The binder covers a patch of helices and loops on a bacterial DUF6922 domain-containing protein, a surface mixing arginines, acidic side chains and aromatic rings. All structures and binding effects here come from computation, not experiment.

Target sequence: MSNRKVPLPELLRPLFWDTDFDHLRIPDHKQYIIERVLEYGDDEAVRWLWHTFGPSAIADVVRRSRAISPNTANLWALVLSIPREDIRCFSRHFRTTSKSF

Starting antibody Fv: VH: EVKLEESGGGLVQPGGSMKLSCVASGFPFGFARMNWVRQSPEKGLEWVAEINTKRNNYGTHYAESVKGRFTISRDDSKSSVYLQMNNLRPEDTGIYYCTRELLNALKYWGQGTLVTVSA VL: DIVLTQSPASLAVSLGQRATISCRASESVEDYGFIDLNWFQQKPGQPPKLLIYSASILASGVPARFSGSGSGTDFSLNIHPMEEDDIAMYFCQQDPDDVYTFGGGTKLEIK

Folding the sequences together gives this model.
């Protein structure tokens, strides 16, 4: 049971426009799935995410990810009570080639 | 379907400058983190620079060996990423690959463009 | 920076046998339970091709005769059975905070 590779539900398909959605698997693509749902997902996708992975796994990805935007990281830091110093994208100085938000 | 085409390599003297280009197609370029990786017989594969997406304020990161000399940039309207290389050294000689991250890995690679830094 | 040390530097394996390539990291590549270690294959005149990511996950289109294992600092790439198409250079790679680092490579040949 625990070593099964589970495909993603169809409701998530619109969030994965730039990869082969039908080849994504839980748990193999856990970080990628969490990042995409946090960044682009609606309430239904987020509820699915929470039930599938739980708040601890989501928080770990929020802490380590460089794929989620600073706005998404800040929102989920508040939701999950993650101290800002634990979030890598905030503790590292961004260098940008365009104007900041 | 994903295609990455590097150009702009060639022979340059130490201390010179060169700008590499990479044109992308077959995917939504504006949503992809892009990288440059180089390869030489002496140092093998060496990551050079990363540029993030507009949503991440086009954030950049560089290998220590190139900081202050190299600048990565992108133009999403042209589906292109660039590497400006200044004050080139013989140690910068190698094949420069443009790469696209997907699934948190360097999934897609171009064919590379050769940069030779020699007197 | 994390240093990746591959062994052996060169390996010759008979067709149909098992090839094993090792990668040792100078410090753990585990991060919040994620393993940031990947394997690449490179054939002459071609760019590197991703084989395995997260230590053990096969990339799309990669044959099942390739497998990866390991944790902490010690990782292995296995090829069984060895085929002529597998003659190539193999590199391990890790993604610590903000920096990709590659191993020195292992040349795999037919004995």
């Amino acid at each position: 049971m625990s070593n099964r590779k589970v495909p993603l539900p169809e409701l998530l398909r619109p969030l994965f426009w730039d990869t082969d959605f039908d080849h994504l698997r839980i748990p193999d693509h856990k970080q990628y799935i969490i990042e995409r749902v946090l960044e682009y997902g609606d309430d239904e996708a987020v509820r699915w995410l929470w039930h599938t992975f739980g708040p601890s796994a989501i928080a770990d990805v929020v802490r380590r990810s460089r794929a989620i935007s600073p706005n998404t990281a800040n929102l989920w830091a508040l939701v999950l009570s993650i101290p800002r110093e634990d979030i890598r994208c905030f503790s590292r100085h961004f260098r940008t080639t365009s104007k900041s938000f | 379907e994903v295609k990455l085409e590097e150009s702009g390599g060639g022979l340059v003297q130490p201390g010179g400058s060169m700008k590499l280009s990479c044109v992308a197609s077959g995917f939504p370029f504006g949503f992809a983190r892009m990288n440059w990786v180089r390869q030489s017989p002496e140092k093998g594969l060496e990551w050079v620079a990363e540029i993030n997406t507009k949503r991440n304020n086009y954030g950049t990161h560089y290998a220590e060996s190139v900081k202050g000399r190299f600048t990565i940039s992108r133009d999403d309207s042209k589906s292109s990423v660039y590497l400006q290389m200044n004050n080139l050294r013989p140690e910068d000689t190698g094949i420069y690959y443009c790469t696209r991250e997907l699934l948190n890995a360097l999934k897609y690679w171009g064919q590379g463009t050769l940069v030779t830094v020699s007197a | 920076d994390i240093v990746l040390t591959q062994s052996p530097a060169s390996l010759a394996v008979s067709l149909g046998q098992r090839a094993t390539i090792s990668c040792r990291a100078s410090e753990s590549v585990e991060d919040y339970g994620f393993i940031d270690l990947n394997w690449f294959q490179q054939k002459p005149g071609q760019p590197p091709k991703l084989l395995i990511y997260s230590a053990s996950i096969l990339a799309s289109g990669v044959p099942a005769r390739f497998s990866g294992s390991g944790s902490g600092t010690d990782f292995s790439l296995n090829i069984h059975p060895m085929e002529e198409d597998d003659i190539a250079m193999y590199f391990c790679q890790q993604d610590p905070d903000d920096v990709y680092t590659f191993g020195g490579g292992t040349k795999l040949e037919i004995k």

H: and L: mark the binder's heavy and light chains, each numbered sequentially; unprefixed residues belong to the target. Each step makes substitutions in the baseline, the best design so far.

Problem 1. In CDR-H3, H:L102 rests against T19 and H:N104 hydrogen-bonds to E35. Does H:L102H + H:N104H strengthen binding?

Solution. No, predicted binding stays roughly level, and the baseline stands. H:H102 hydrogen-bonds to T19 and the D18 backbone, while H:H104 keeps the E35 bond and meets Q31 and Y32. Lost contacts at H:R33 and H:R100 may offset these gains.

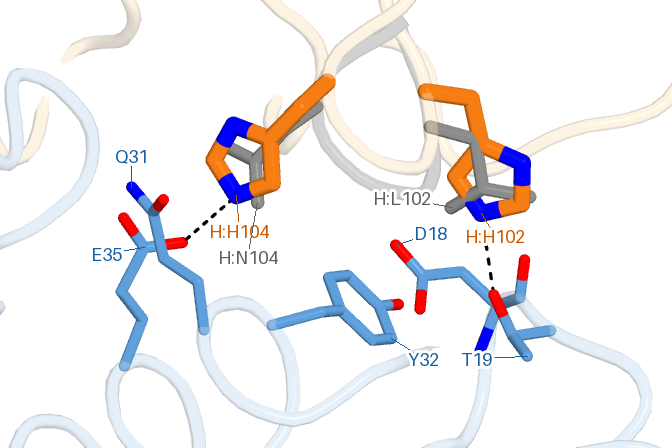
H:L102H + H:N104H beside D18, T19, Q31, Y32 and E35, with old side chains gray, new ones orange and target residues blue. Here and below, any dashes link polar atoms that lie close in one sampled model; the text counts only contacts that most of the models share.

Problem 2. L:F34 in CDR-L1 lies against K30, Q31, V61 and R64, and L:I57 in CDR-L2 against D28. Does L:F34M + L:I57V push affinity up or down?

Solution. Down, by prediction. Valine still reaches D28, and methionine trades K30 for D60. A flexible chain may fill this site less well than a flat ring, though either substitution could be responsible.

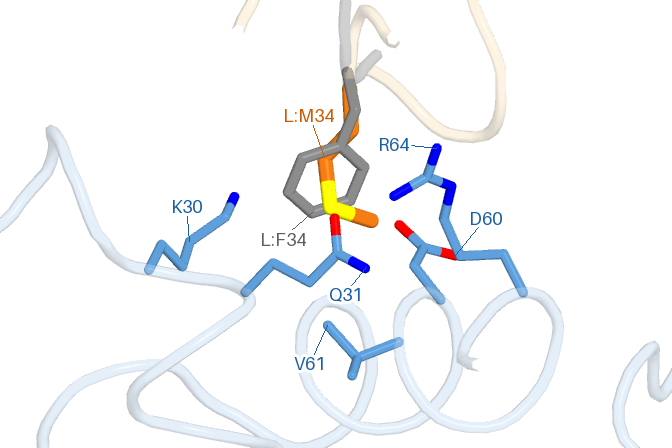
L:F34M with K30, Q31, D60, V61 and R64.

Problem 3. H:N52 in CDR-H2 hydrogen-bonds to the R66 backbone, and L:F34 sits between K30, Q31, V61 and R64. How would H:N52S + L:F34T fare?

Solution. Likely far worse than the baseline. Serine makes no lasting contact, threonine only grazes R64, and the binder shifts position. Both side chains are probably too short.

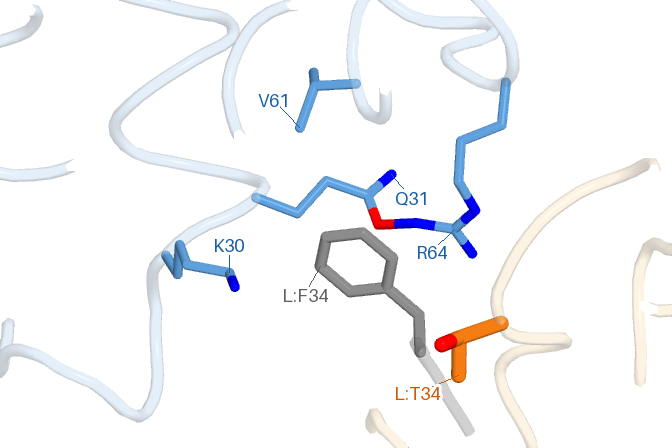
L:F34T with K30, Q31, V61 and R64.

Problem 4. H:R33 in CDR-H1 leans on A67. Does H:R33K tighten the hold?

Solution. No, predicted binding is much weaker. Lysine bonds to the R66 backbone but puts its charge near R66 and R92, and H:N52, H:N56 and H:R100 lose backbone hydrogen bonds. Since arginine is also positive, those losses may matter more than repulsion.

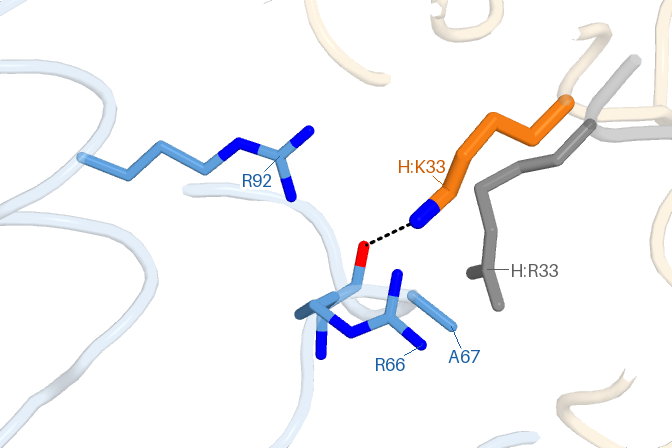
H:R33K with R66, A67 and R92.

Problem 5. H:N57 in CDR-H2 brushes P70 and K99, while L:D36 in CDR-L1 forms a salt bridge with R64. Which way does H:N57L + L:D36W move affinity?

Solution. Down, in the model. Leucine finds no stable partner, and tryptophan lies against Q31 while neighboring contacts rearrange. Losing the charge pair with R64 is a plausible cost.

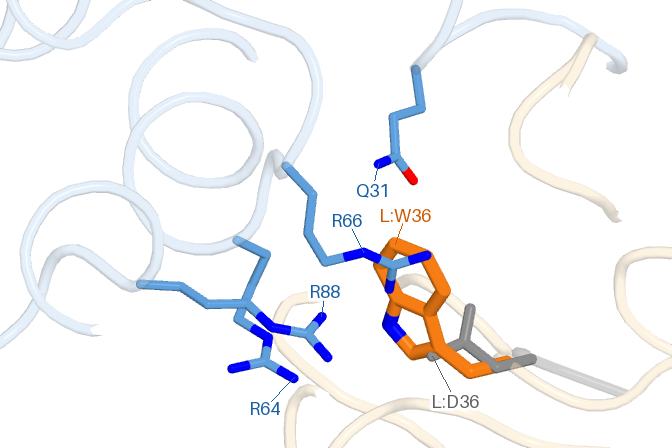
L:D36W with Q31, R64, R66 and R88.

Problem 6. H:L103 in CDR-H3 nestles against H29 and Y32. How would a binder carrying H:L103P compare?

Solution. Likely far worse. The model cannot place it reliably, so its contacts are unknown. Proline may distort the loop as well as removing leucine's hydrophobic reach.

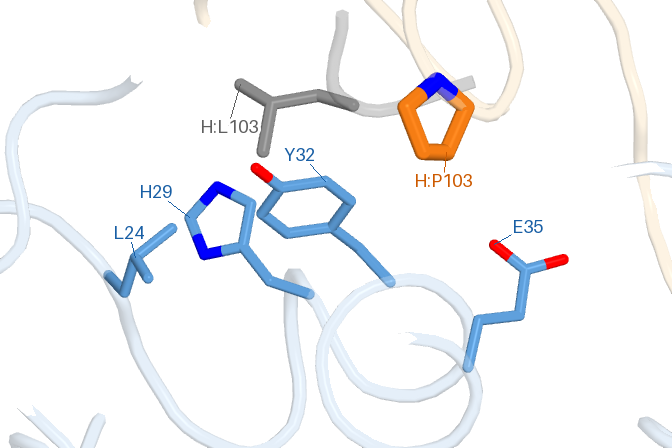
H:L103P, laid onto the baseline pose, with L24, H29, Y32 and E35.

Problem 7. In CDR-H2, H:E50 pairs with R66, while H:R55 lies along E39 and Y40, forming a salt bridge with E39. Does H:E50Y + H:R55N strengthen binding?

Solution. No, predicted binding weakens. Tyrosine only skims R92, and asparagine sits loosely near E39, Y40, S69 and P70. The lost salt bridges probably matter, though their shares cannot be separated.

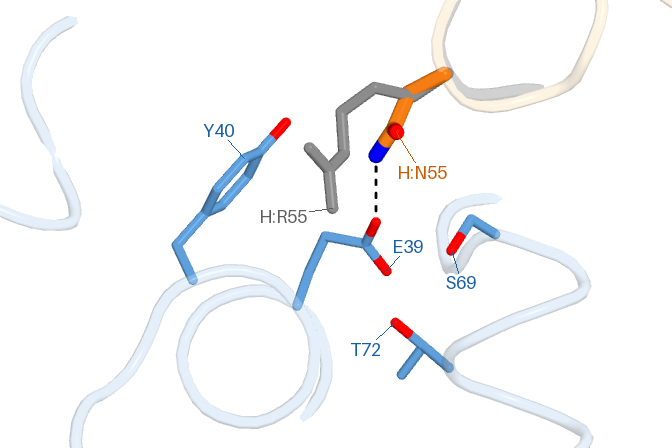
H:R55N with E39, Y40, S69 and T72.

Problem 8. H:N56 in CDR-H2 bonds to the I68 backbone and touches S69, and H:L102 meets T19. Does H:N56P + H:L102P raise or lower affinity?

Solution. It lowers predicted affinity sharply, and no trustworthy binding geometry emerges. Proline restricts the backbone and cannot donate a hydrogen bond, so either loop may be disrupted.

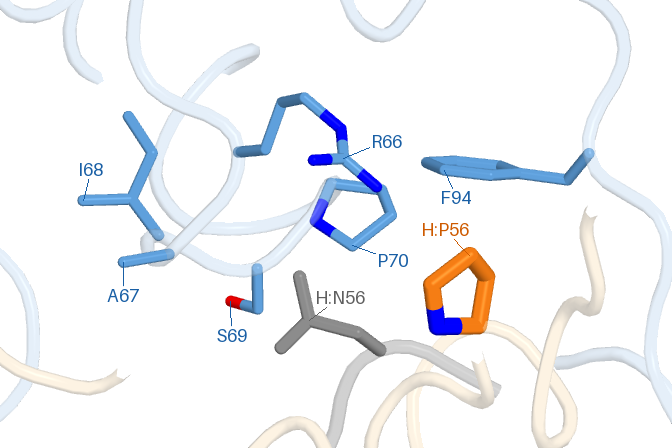
H:N56P, laid onto the baseline pose, with R66, A67, I68, S69, P70 and F94.

Problem 9. H:L102 touches T19, and L:D97 in CDR-L3 lies against R88 in a salt bridge. How would H:L102H + L:D97S fare?

Solution. Likely better, and both substitutions enter the baseline. Histidine keeps the T19 contact and adds a hydrogen bond there, serine grazes R66, and H:N104 bonds to the Y32 backbone. Histidine may suit the threonine hydroxyl, but it brought no net gain in step 1's pairing, so credit remains uncertain.

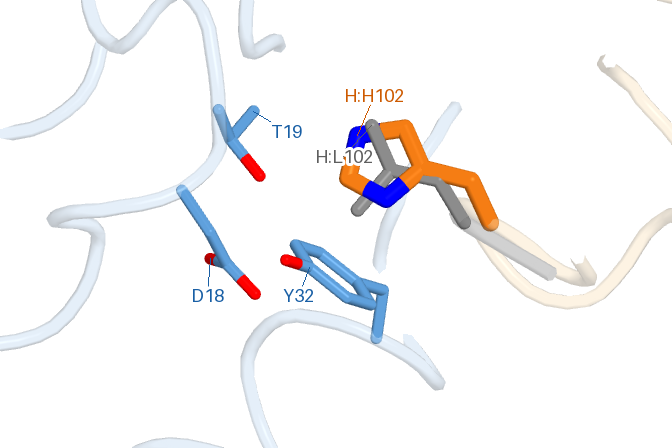
H:L102H with D18, T19 and Y32.

Problem 10. L:P96 in CDR-L3 makes only glancing contact with R88. Does L:P96L improve the grip?

Solution. Yes, predicted binding strengthens, and the substitution is kept. The backbone at L:L96 now hydrogen-bonds to R66 and R88, although H:R33 and H:N104 lose some contacts. Removing proline's constraint probably lets the loop turn its carbonyls toward the arginines.

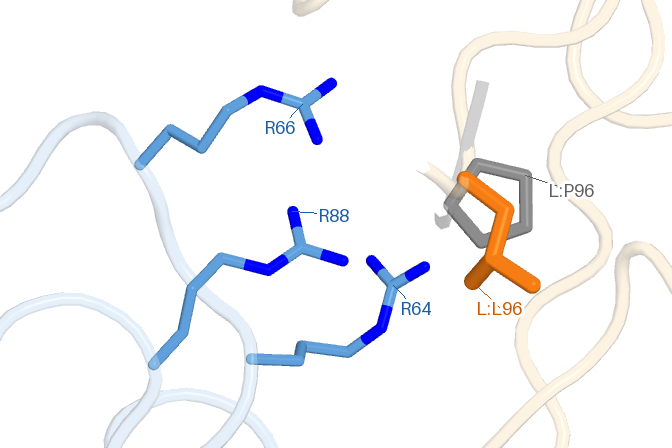
L:P96L with R64, R66 and R88.

Problem 11. H:N52 bonds to the R66 backbone, while H:K107 in CDR-H3 has no regular target partner. Does H:N52Y + H:K107Y send affinity up or down?

Solution. Up, by prediction, and both join the baseline. H:Y52 lies against R66 and R92 and hydrogen-bonds to R92, as suits an aromatic ring with a polar tip. That is the likelier cause, though H:Y107, still clear of the target, could help indirectly.

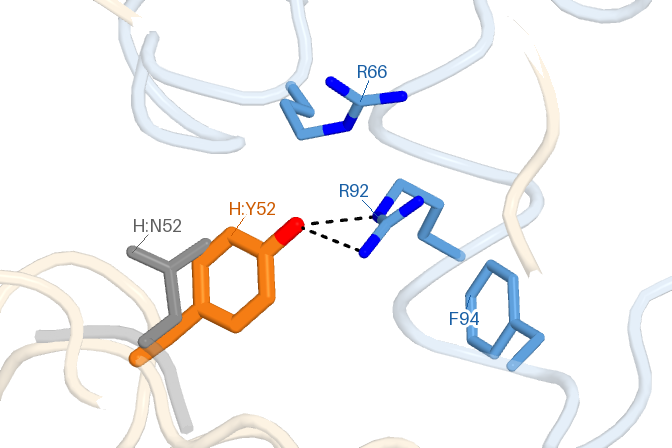
H:N52Y with R66, R92 and F94.

Problem 12. H:R33 now lies against the like-charged R66, and L:Y32 in CDR-L1 covers D60, R63 and R64. How would H:R33S + L:Y32P compare?

Solution. Likely worse. Serine loses touch with the target, and proline just reaches D60. The lost contact surface seems to outweigh any relief from repulsion and the new bonds at H:N56 and H:N104.

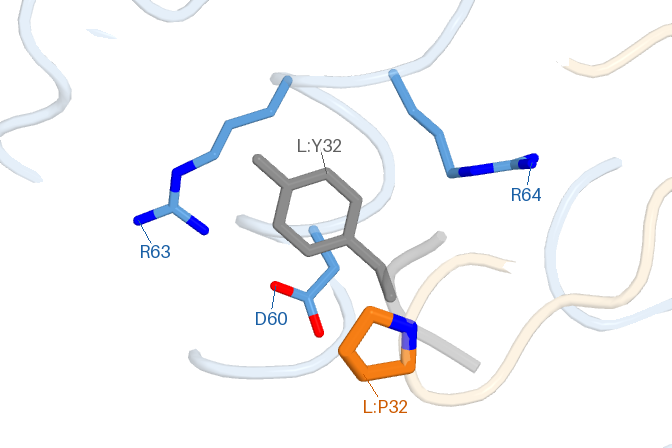
L:Y32P with D60, R63 and R64.

Problem 13. H:Y52 engages R66 and R92, and H:L103 rests on the target's Y32. Does H:Y52L + H:L103A strengthen binding?

Solution. No, predicted binding falls steeply despite new contacts with D18. Leucine meets H93 instead of the arginines, and alanine still touches Y32. Losing the ring and its hydroxyl, along with bulk at H:103, probably explains the fall.

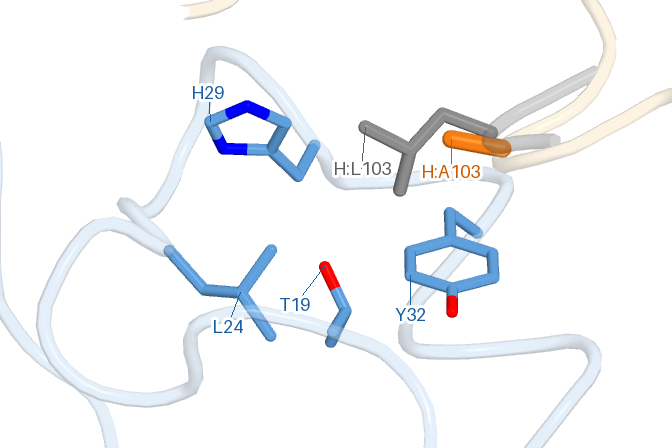
H:L103A with T19, L24, H29 and Y32.

Problem 14. L:S97 hydrogen-bonds to R66 through its backbone. Which way does L:S97T move affinity?

Solution. Neither way, the prediction suggests, so serine stays. Threonine makes the same backbone bond, which presumably has little use for an extra methyl group.

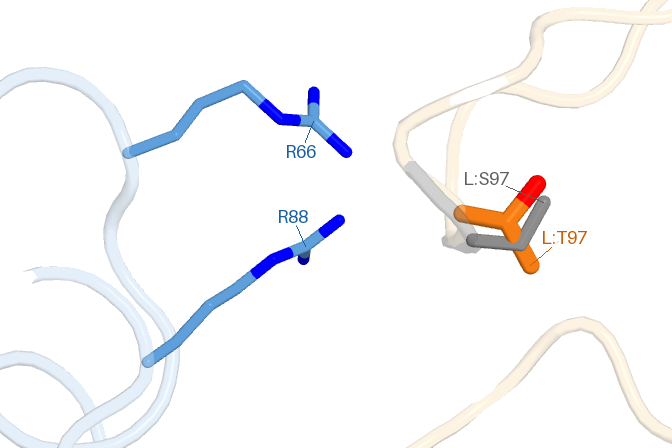
L:S97T with R66 and R88.

Problem 15. H:L103 contacts Y32, and L:D36 pairs with R64. How would H:L103A + L:D36E fare?

Solution. Likely far worse. Alanine retains a contact with Y32, but the longer glutamate pairs with R66 and R88 instead of R64, and contacts with K30 and H29 disappear. The alanine shared with step 13 casts suspicion on shrinking H:103, though it is not tested alone.

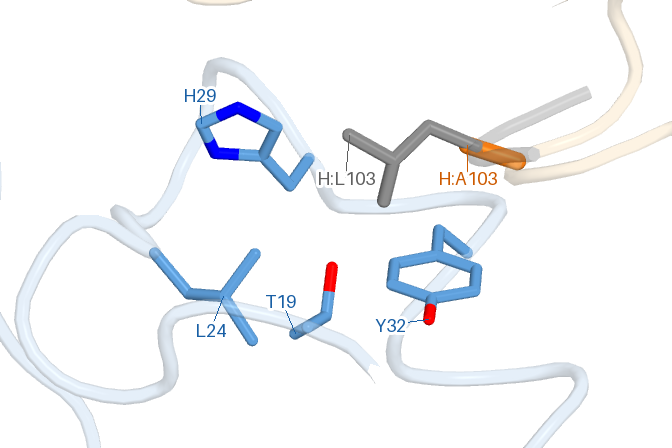
H:L103A with T19, L24, H29 and Y32.

Problem 16. H:E50 now forms a salt bridge with R92, and the framework residue L:Y53 touches and hydrogen-bonds to H29. Does H:E50A + L:Y53L strengthen binding?

Solution. No, predicted binding stays about where it was, and the baseline is retained. Neither replacement keeps a consistent target contact, so the old interactions seem dispensable here. H:Y52 and L:D98 may already satisfy R92.

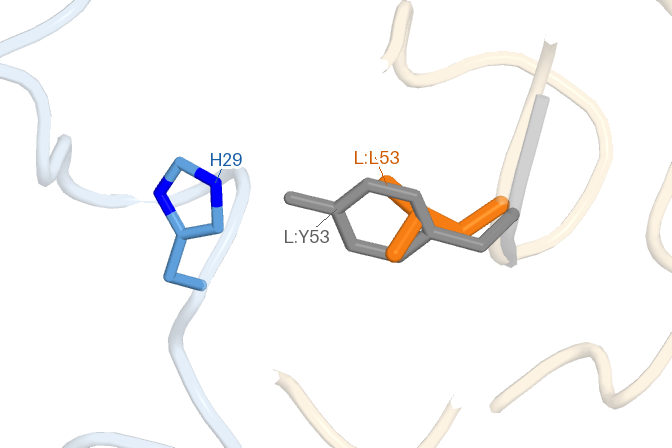
L:Y53L with H29.

Problem 17. In CDR-L3, the L:D95 backbone bonds to R66, while L:V99 stays clear of the target. Does L:D95S + L:V99P push affinity up or down?

Solution. Down, in the model. Serine only brushes R66 and R88, proline makes no lasting contact, and L:L96 and L:S97 lose their backbone bonds to R66. The loop probably changes shape, and new salt bridges from H:E50 and H:E101 to R66 do not compensate.

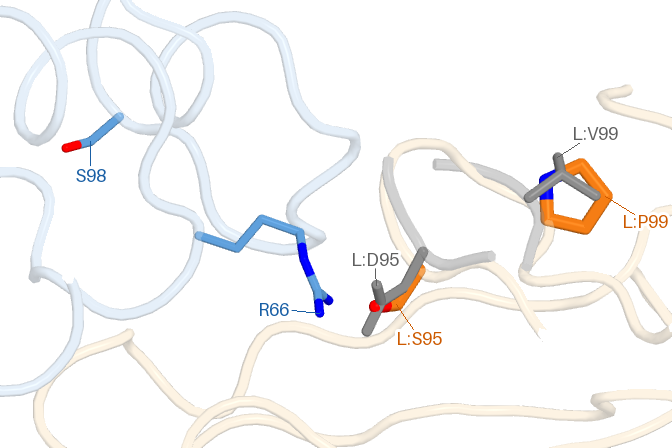
L:D95S + L:V99P with the target's R66 and S98.

The best design is the baseline from step 11, carrying H:N52Y + H:L102H + H:K107Y + L:P96L + L:D97S. It is predicted to bind far better than the start, with a confidently modelled interface.

Final sequence: VH: EVKLEESGGGLVQPGGSMKLSCVASGFPFGFARMNWVRQSPEKGLEWVAEIYTKRNNYGTHYAESVKGRFTISRDDSKSSVYLQMNNLRPEDTGIYYCTREHLNALYYWGQGTLVTVSA VL: DIVLTQSPASLAVSLGQRATISCRASESVEDYGFIDLNWFQQKPGQPPKLLIYSASILASGVPARFSGSGSGTDFSLNIHPMEEDDIAMYFCQQDLSDVYTFGGGTKLEIK

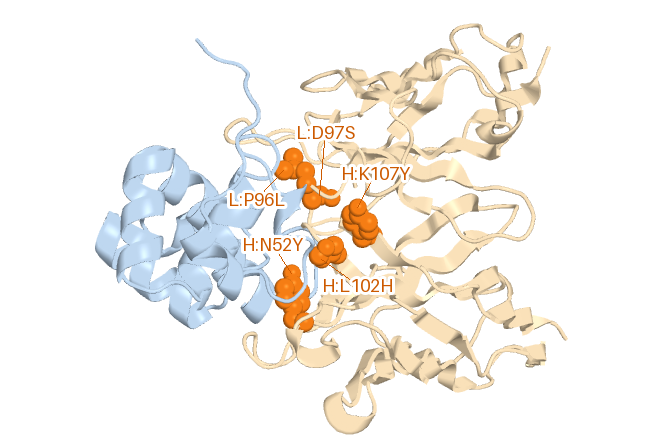
The whole final complex, target pale blue and binder pale orange, with side chains that differ from the start as orange spheres.

The predictions favor a binder that meets the target's arginines with backbone and rings as well as charge. R66 and R88 take hydrogen bonds from the CDR-L3 backbone across L:95 to L:97, with leucine preferred to proline at L:96 and serine or threonine serving at L:97. Tyrosine at H:52 suits R66 and R92, while L:D98 pairs with R88 and R92. Around R64, the favored arrangement has aromatic rings at L:32 and L:34 and aspartates at L:31 and L:36.

Elsewhere the models favor leucine at H:103 against Y32, arginine at H:33, a positive H:R55 facing E39, and hydrogen-bonding side chains at H:102 and H:104 for T19 and E35. Several of these preferences rest on paired substitutions and remain tentative, and H:E50 and L:Y53 appear replaceable together. The predictions argue against shrinking the large contact residues, introducing proline into the binding loops, and assuming that like-for-like swaps such as arginine to lysine are harmless.